# Designing a minibinder for a DUF1488 domain-containing protein

The target is a DUF1488 domain-containing protein from Hyphomicrobiales.

Target sequence: MTLIFPNRSRSYDDTRNAVRFLGYDGILEVRFFIEAAALVQSSSSNISSECLLAFDAARGSILEAAKKAYARGYQSIYMLNARDFR

Starting binder sequence: NSPEDRARRALIREFRPLFREMMELRAGRTGLTPGEERGLLRYHIQQLRQAPIGQAARELRLYRQQVRAERAQ

A model of the two together, with the target as the first chain:
């Protein structure tokens, strides 16, 4: 089955300090997060806005990393970090 | 009106209220506009129509589990 991302929605999660986004495997929803530390170099008062801009700028790389993480096996939540981009 | 066609229609009939419930349970947390939700519904229905019937049934069972898990949060 192939993981796809049929829309561009994402949001910032203050609790996890990460950007949340969703993929779909058939009709099944797959939840992903990418850590703020993977997106921005330093903290600021506007970290959520900076992370969303960085996410949008790197969307292709992030979605490919999400597909690789999904291929490694089932998880209830997938948390991506800077290592997943290298 | 094959047995597979009837089974597929039944799966889709069961899916629609589950999808509506999932969207309600996730209100404000998905970041989806109403238009995006409608598009996602159409996409999912097409997946259920195109998949082999056994796969579609399995996916619906798993989707039901996802809705139950979301309800418990």
């Amino acid at each position: 089955m192939t993981l796809i991302f049929p829309n561009r929605s994402r949001s910032y999660d203050d609790t996890r300090n990460a950007v949340r986004f969703l993929g779909y495997d058939g009709i099944l929803e797959v939840r992903f997060f990418i850590e703020a530390a993977a997106l921005v170099q330093s903290s600021s008062s506007n970290i959520s806005s900076e992370c969303l801009l960085a996410f949008d700028a790197a969307r292709g790389s992030i979605l490919e990393a999400a597909k690789k993480a999904y291929a490694r096996g089932y998880q209830s939540i997938y948390m991506l970090n800077a290592r997943d981009f290298r | 009106n094959s047995p597979e066609d009837r089974a597929r229609r039944a799966l889709i009939r069961e899916f629609r209220p589950l999808f509506r419930e999932m969207m309600e349970l996730r209100a404000g947390r998905t970041g989806l506009t109403p238009g995006e939700e409608r598009g996602l519904l159409r996409y999912h229905i097409q997946q259920l129509r195109q998949a082999p019937i056994g796969q579609a049934a399995r996916e619906l069972r798993l989707y039901r589990q996802q809705v139950r898990a979301e309800r418990a949060q």

Every structure and outcome here is a computer prediction, with no laboratory measurement behind it.

## Design 1

What is your call on Leu32→Tyr + Tyr63→Ala in the starting binder, our first reference: keep, cut, or indifferent?

Prediction: Cut; modelled binding worsens.

In the reference, the binder's loop residue Leu32 rests against target Ser9, and Tyr63 in helix 3 lies against target Ile27. The variant cannot be placed reliably on the target. Extra bulk in the loop or the loss of the ring at 63 could be responsible.

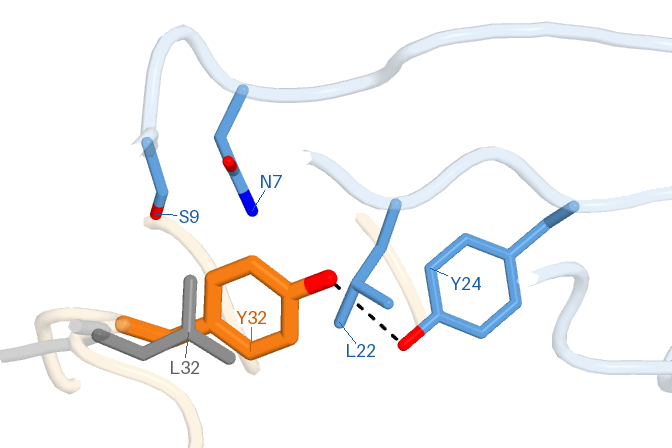
Leu32→Tyr, with the old side chain in gray, the new one in orange, and target Asn7, Ser9, Leu22 and Tyr24 in blue. The close-ups each come from a single predicted structure, whose polar contacts are dashed; the text follows the consensus of the predictions, so the two can differ.

## Design 2

How does Glu59→Trp + Tyr63→Thr change predicted binding?

Prediction: It erodes binding.

Both helix 3 residues originally touch target Ile27, and Glu59 also hydrogen-bonds to its backbone. The new arrangement is uncertain, though threonine would probably cover that hydrophobic side chain less well than tyrosine does.

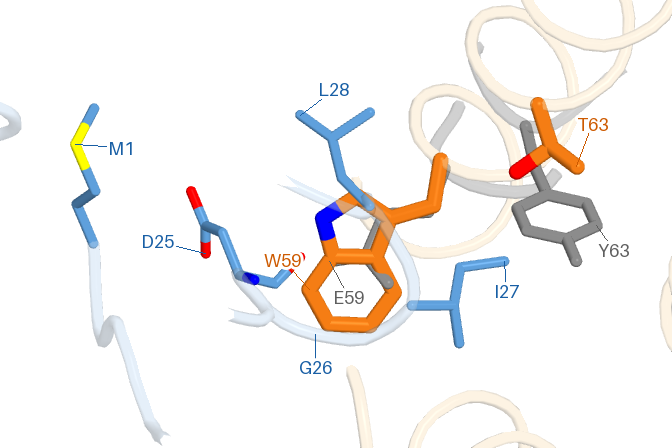
Glu59→Trp + Tyr63→Thr, shown with target Gly26, Ile27 and Leu28.

## Design 3

Does Glu36→Asp give better predicted affinity than the reference has?

Prediction: Yes, far better, and this design becomes the reference.

Glu36 in helix 2 has no steady partner on the target, whereas aspartate settles against target Asn7. Binder Arg26 also gains packing against target Glu29, and binder Thr30 against target Leu22. Since the charge is unchanged, the shorter side chain probably allows a closer fit.

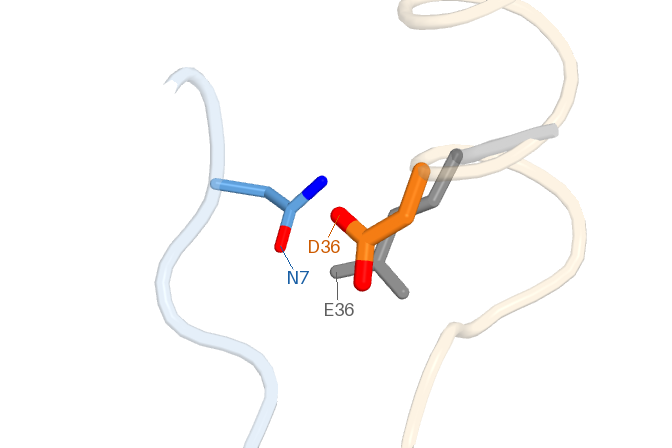
Glu36→Asp, shown with target Asn7.

## Design 4

Where does the Leu32→Met variant land relative to the reference?

Prediction: Above it, so Met32 is carried forward.

Methionine keeps the binder loop's contact with target Ser9 and reaches Asn7 too, although binder Thr30 leaves target Leu22. A flexible, unbranched side chain may follow this target loop better than leucine can.

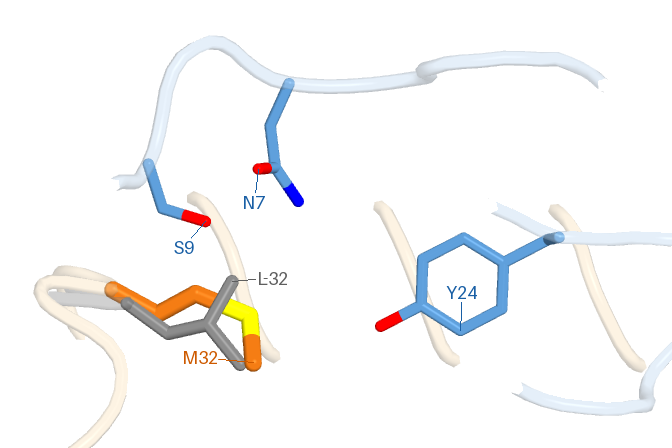
Leu32→Met, shown with target Asn7, Ser9 and Tyr24.

## Design 5

Keep, cut, or indifferent: how would you judge Leu40→Trp?

Prediction: Cut; computed binding worsens sharply.

Leu40 in helix 2 sits against the ring of target Tyr24. With tryptophan, no dependable bound arrangement emerges, perhaps because its large double ring cannot fit where leucine does.

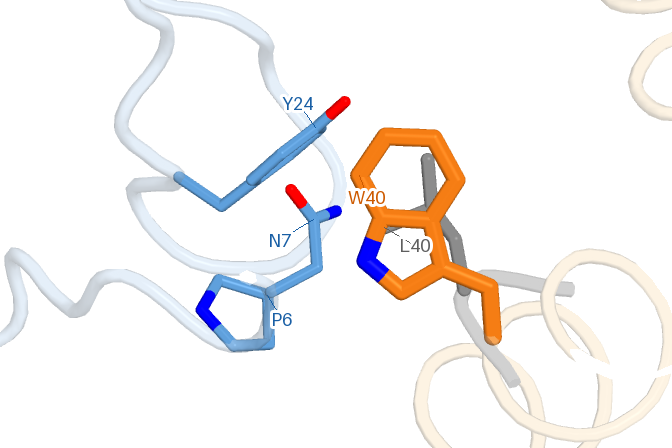
Leu40→Trp, shown with target Pro6, Asn7 and Tyr24.

## Design 6

Briefly, what does Tyr43→Phe + Glu70→Arg do to modelled binding?

Prediction: It boosts binding, and both replacements join the reference.

Without its hydroxyl, the ring at 43 in helix 2 touches target Pro6 as well as Ile4, both nonpolar partners. In helix 3, Glu70 has no lasting contact, while Arg70 forms a salt bridge with target Glu29, though near the positive target Arg31. Binder Arg29 also ceases to lie near the like-charged target Arg20. Either replacement could account for the gain.

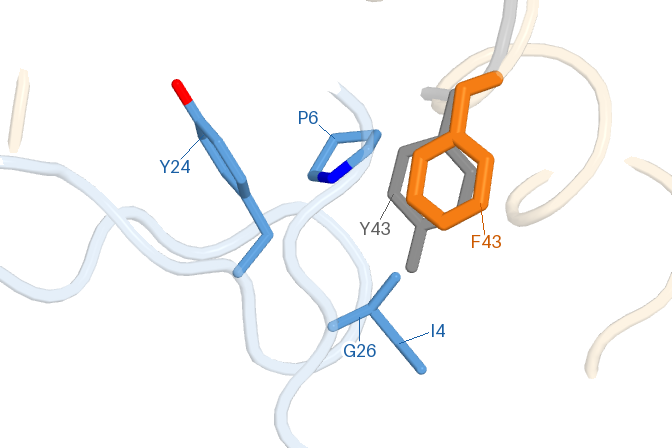
Tyr43→Phe, shown with target Ile4, Pro6, Tyr24 and Gly26.

## Design 7

Is Arg26→Lys expected to give better affinity than the reference?

Prediction: No, about equal affinity, so Arg26 stays.

Lysine in helix 1 preserves the salt bridge to target Glu29 and avoids arginine's closeness to target Arg31. Relieving that repulsion apparently achieves little by itself.

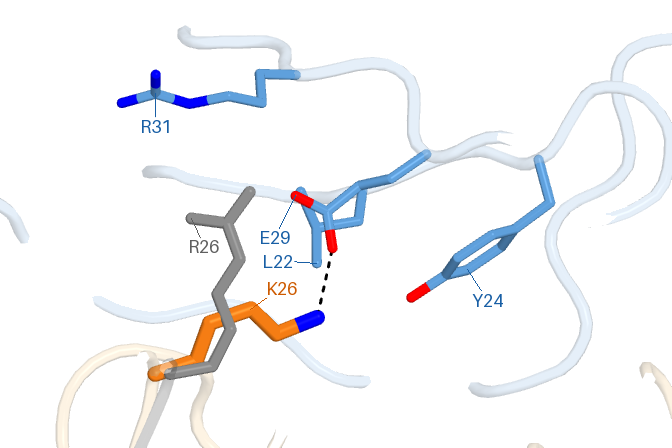
Arg26→Lys, shown with target Leu22, Tyr24, Glu29 and Arg31.

## Design 8

Where does His44→Ile rank against the reference?

Prediction: Below it, so the replacement is dropped.

His44 in helix 2 touches both Tyr24 and Ile27 of the target, while isoleucine touches only Ile27. Spanning the two seems to matter more than being hydrophobic.

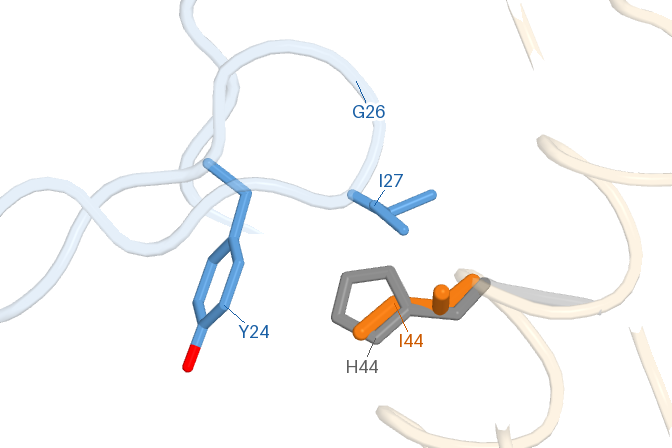
His44→Ile, shown with target Tyr24, Gly26 and Ile27.

## Design 9

What is your verdict on Leu40→Tyr + Gln47→Trp: keep, cut, or indifferent?

Prediction: Cut; modelled binding is far worse.

In helix 2 of the reference, Leu40 meets target Tyr24, and Gln47 only grazes target Gly26 and Ile27. The variant's placement is too uncertain to read contacts from. Crowding by either new ring is plausible.

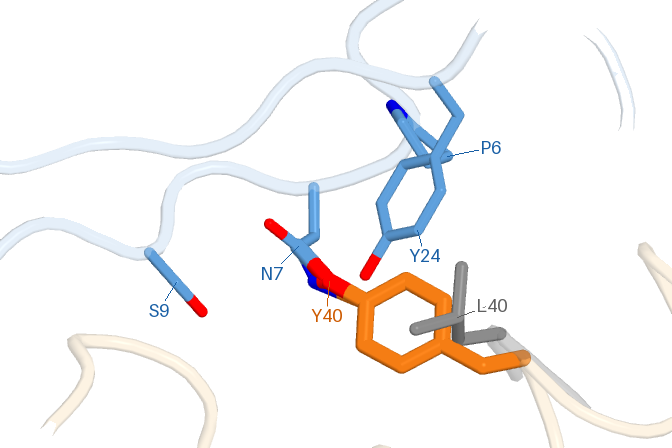
Leu40→Tyr, shown with target Pro6, Asn7, Ser9 and Tyr24.

## Design 10

In short, how does Phe43→Trp + Gln73→Phe affect computed binding?

Prediction: It erodes binding, and neither replacement is kept.

Tryptophan at 43 holds on to target Ile4 but loses Pro6. At the binder's tail, Gln73 brushes target Arg31, whereas phenylalanine finds no steady partner. Binder Arg26 gains a hydrogen bond to target Tyr24, apparently too little to compensate.

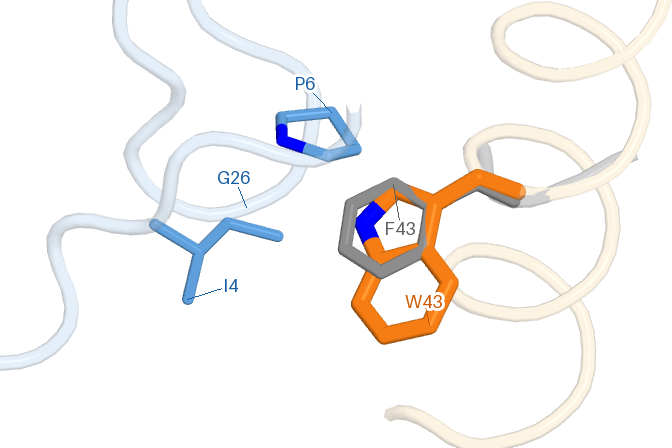
Phe43→Trp, shown with target Ile4, Pro6 and Gly26.

## Design 11

Does Arg26→Gln + His44→Gln give better predicted affinity than the reference has?

Prediction: Yes, better affinity, making this the new reference.

Binder Gln26 trades the salt bridge with target Glu29 for hydrogen bonds to target Arg20 and Glu29, and puts no positive charge near target Arg31. An amide both donates and accepts hydrogen bonds, which may suit this patch of mixed charge. Binder Gln44 still spans target Tyr24 and Ile27 and adds a hydrogen bond to the Ile27 backbone. Binder Leu40 also reaches target Pro6. The two replacements' shares of the gain cannot be separated.

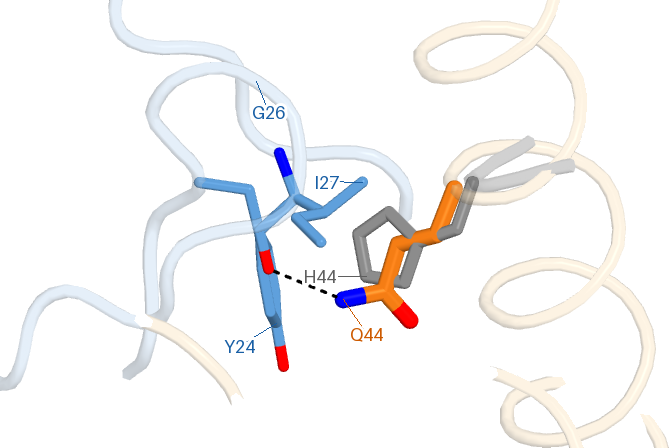
His44→Gln, shown with target Tyr24, Gly26 and Ile27.

## Design 12

Where does the binder's Arg29→Glu variant land relative to the reference?

Prediction: On par, and Arg29 stays.

This loop position hydrogen-bonds through its backbone to target Ser11 and Arg20 with either side chain, which may explain why reversing its charge is tolerated. Binder Gln26 loses its hydrogen bond to target Glu29 at no evident cost.

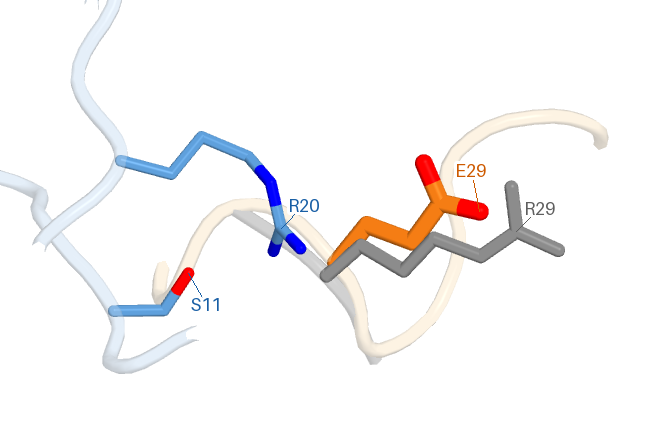
Arg29→Glu, shown with target Ser11 and Arg20.

## Design 13

Keep, cut, or indifferent: which fits Arg29→Glu + Arg70→Ile?

Prediction: Indifferent; modelled binding is flat, and the reference stands.

The backbone bonds from binder position 29 persist. Ile70 gives up the salt bridge to target Glu29, but lies against target Arg31 without repelling it. Binder Thr30 swaps a backbone hydrogen bond with target Arg10 for contact with target Leu22. These gains and losses may cancel.

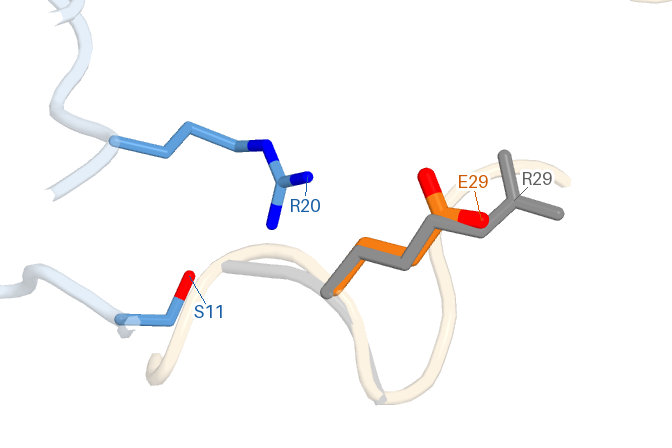
Arg29→Glu, shown with target Ser11 and Arg20.

## Design 14

What does Glu59→Trp + Tyr63→Phe do to predicted binding?

Prediction: It leaves binding as is, so neither is adopted.

Trp59 loses glutamate's hydrogen bond to the target backbone but spreads over target Gly26, Ile27 and Leu28. Phe63 keeps the contact with target Ile27, suggesting that tyrosine's hydroxyl is dispensable.

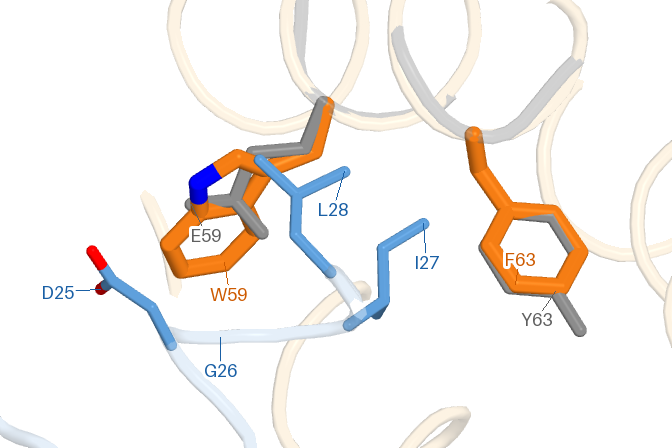
Glu59→Trp + Tyr63→Phe, shown with target Asp25, Gly26, Ile27 and Leu28.

## Design 15

Is Arg29→Lys + Glu59→Trp expected to raise affinity above the reference?

Prediction: No, affinity is about equal, and the reference is unchanged.

Lys29 retains the backbone bonds to target Ser11 and Arg20, and Trp59 again exchanges a hydrogen bond for broader packing. With tryptophan tolerated twice, Tyr63→Thr looks the likelier cause of the loss in design 2, although the reference differs there.

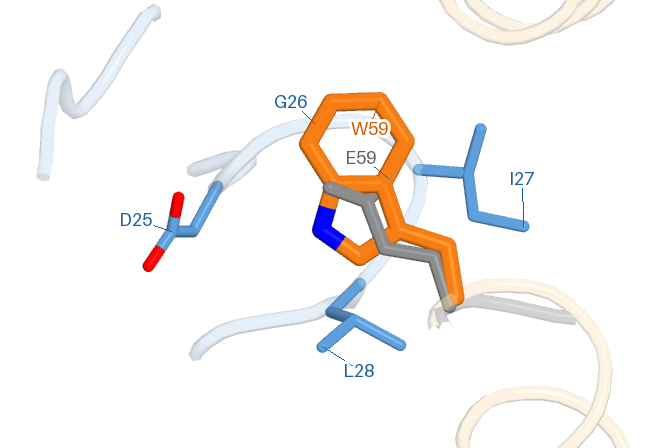
Glu59→Trp, shown with target Asp25, Gly26, Ile27 and Leu28.

## Design 16

Where does Met32→Thr + Glu59→Tyr stand against the reference?

Prediction: Below it, so both are dropped.

Thr32 hydrogen-bonds to target Ser9 but loses methionine's packing against Asn7 and Ser9. Tyr59 gives up the backbone hydrogen bond and touches target Met1, Gly26, Ile27 and Leu28. Binder Phe43 gains target Tyr24, while binder Leu40 loses target Pro6. Since position 59 tolerates another large ring, shortening residue 32 is the likelier cause, though it is not tested alone.

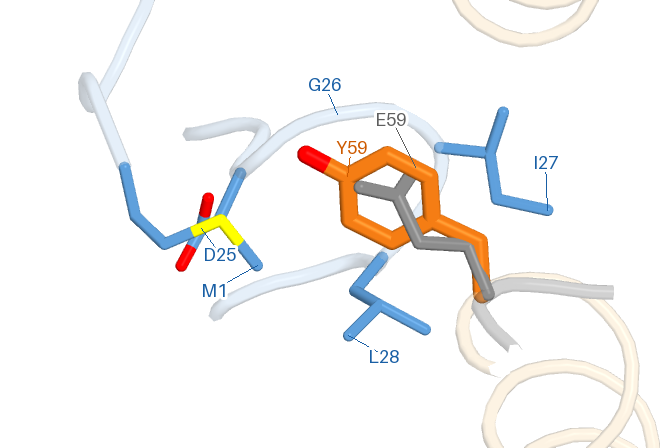
Glu59→Tyr, shown with target Met1, Gly26, Ile27 and Leu28.

## Design 17

What is your call on Met32→His + Leu40→Phe: keep, cut, or indifferent?

Prediction: Cut; computed binding falls steeply.

His32 loses target Asn7 and only skims Ser9 and Arg10. Phe40 keeps target Pro6 and Tyr24 and adds Asn7, but binder Arg29 and Thr30 lose their backbone hydrogen bonds to the target. One or both rings may push the binder's loop out of place.

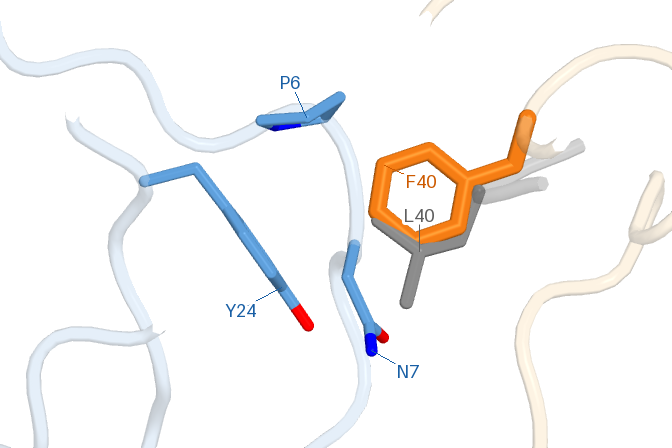
Leu40→Phe, shown with target Pro6, Asn7 and Tyr24.

## The best design

Design 11 is the best overall, ranking far above the start with a confidently predicted interface. It carries Arg26→Gln + Leu32→Met + Glu36→Asp + Tyr43→Phe + His44→Gln + Glu70→Arg.

Final sequence: NSPEDRARRALIREFRPLFREMMELQAGRTGMTPGDERGLLRFQIQQLRQAPIGQAARELRLYRQQVRARRAQ

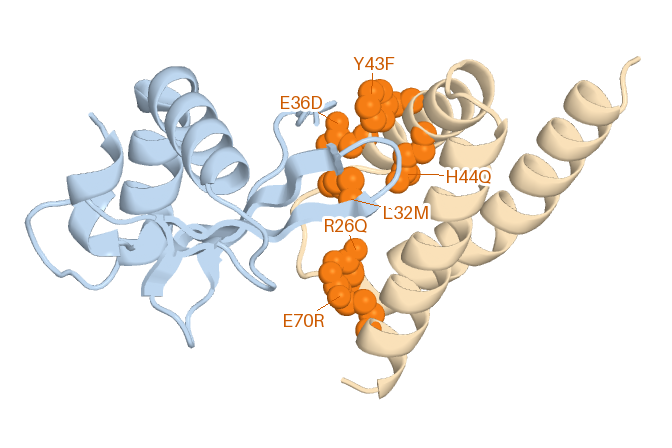
The final complex, with the target in pale blue, the binder in pale orange, and side chains that differ from the start as orange spheres.

## What this target wants from a binder

Along the target loop from Ile4 to Ser9, the predictions favor a short aspartate at binder position 36 and a flexible methionine at 32, each supported by a single replacement. They also favor leucine at 40, against target Pro6 and Tyr24.

Paired replacements support phenylalanine at 43 against target Ile4 and Pro6, glutamine at 44 across target Tyr24 and Ile27, and glutamine at 26 and arginine at 70 beside target Glu29. Binder Phe15, Leu48 and Tyr63 surround target Ile27, and a ring at 63 appears worth keeping. Position 59 accepts glutamate or tryptophan, and the side chain at 29 can vary while its backbone bonds hold.

Above all, the predictions argue against aromatic residues at 40, as every design carrying one fares far worse. They also disfavor isoleucine at 44 and, less certainly, tryptophan at 43, small residues at 63, and tyrosine, histidine or threonine at 32.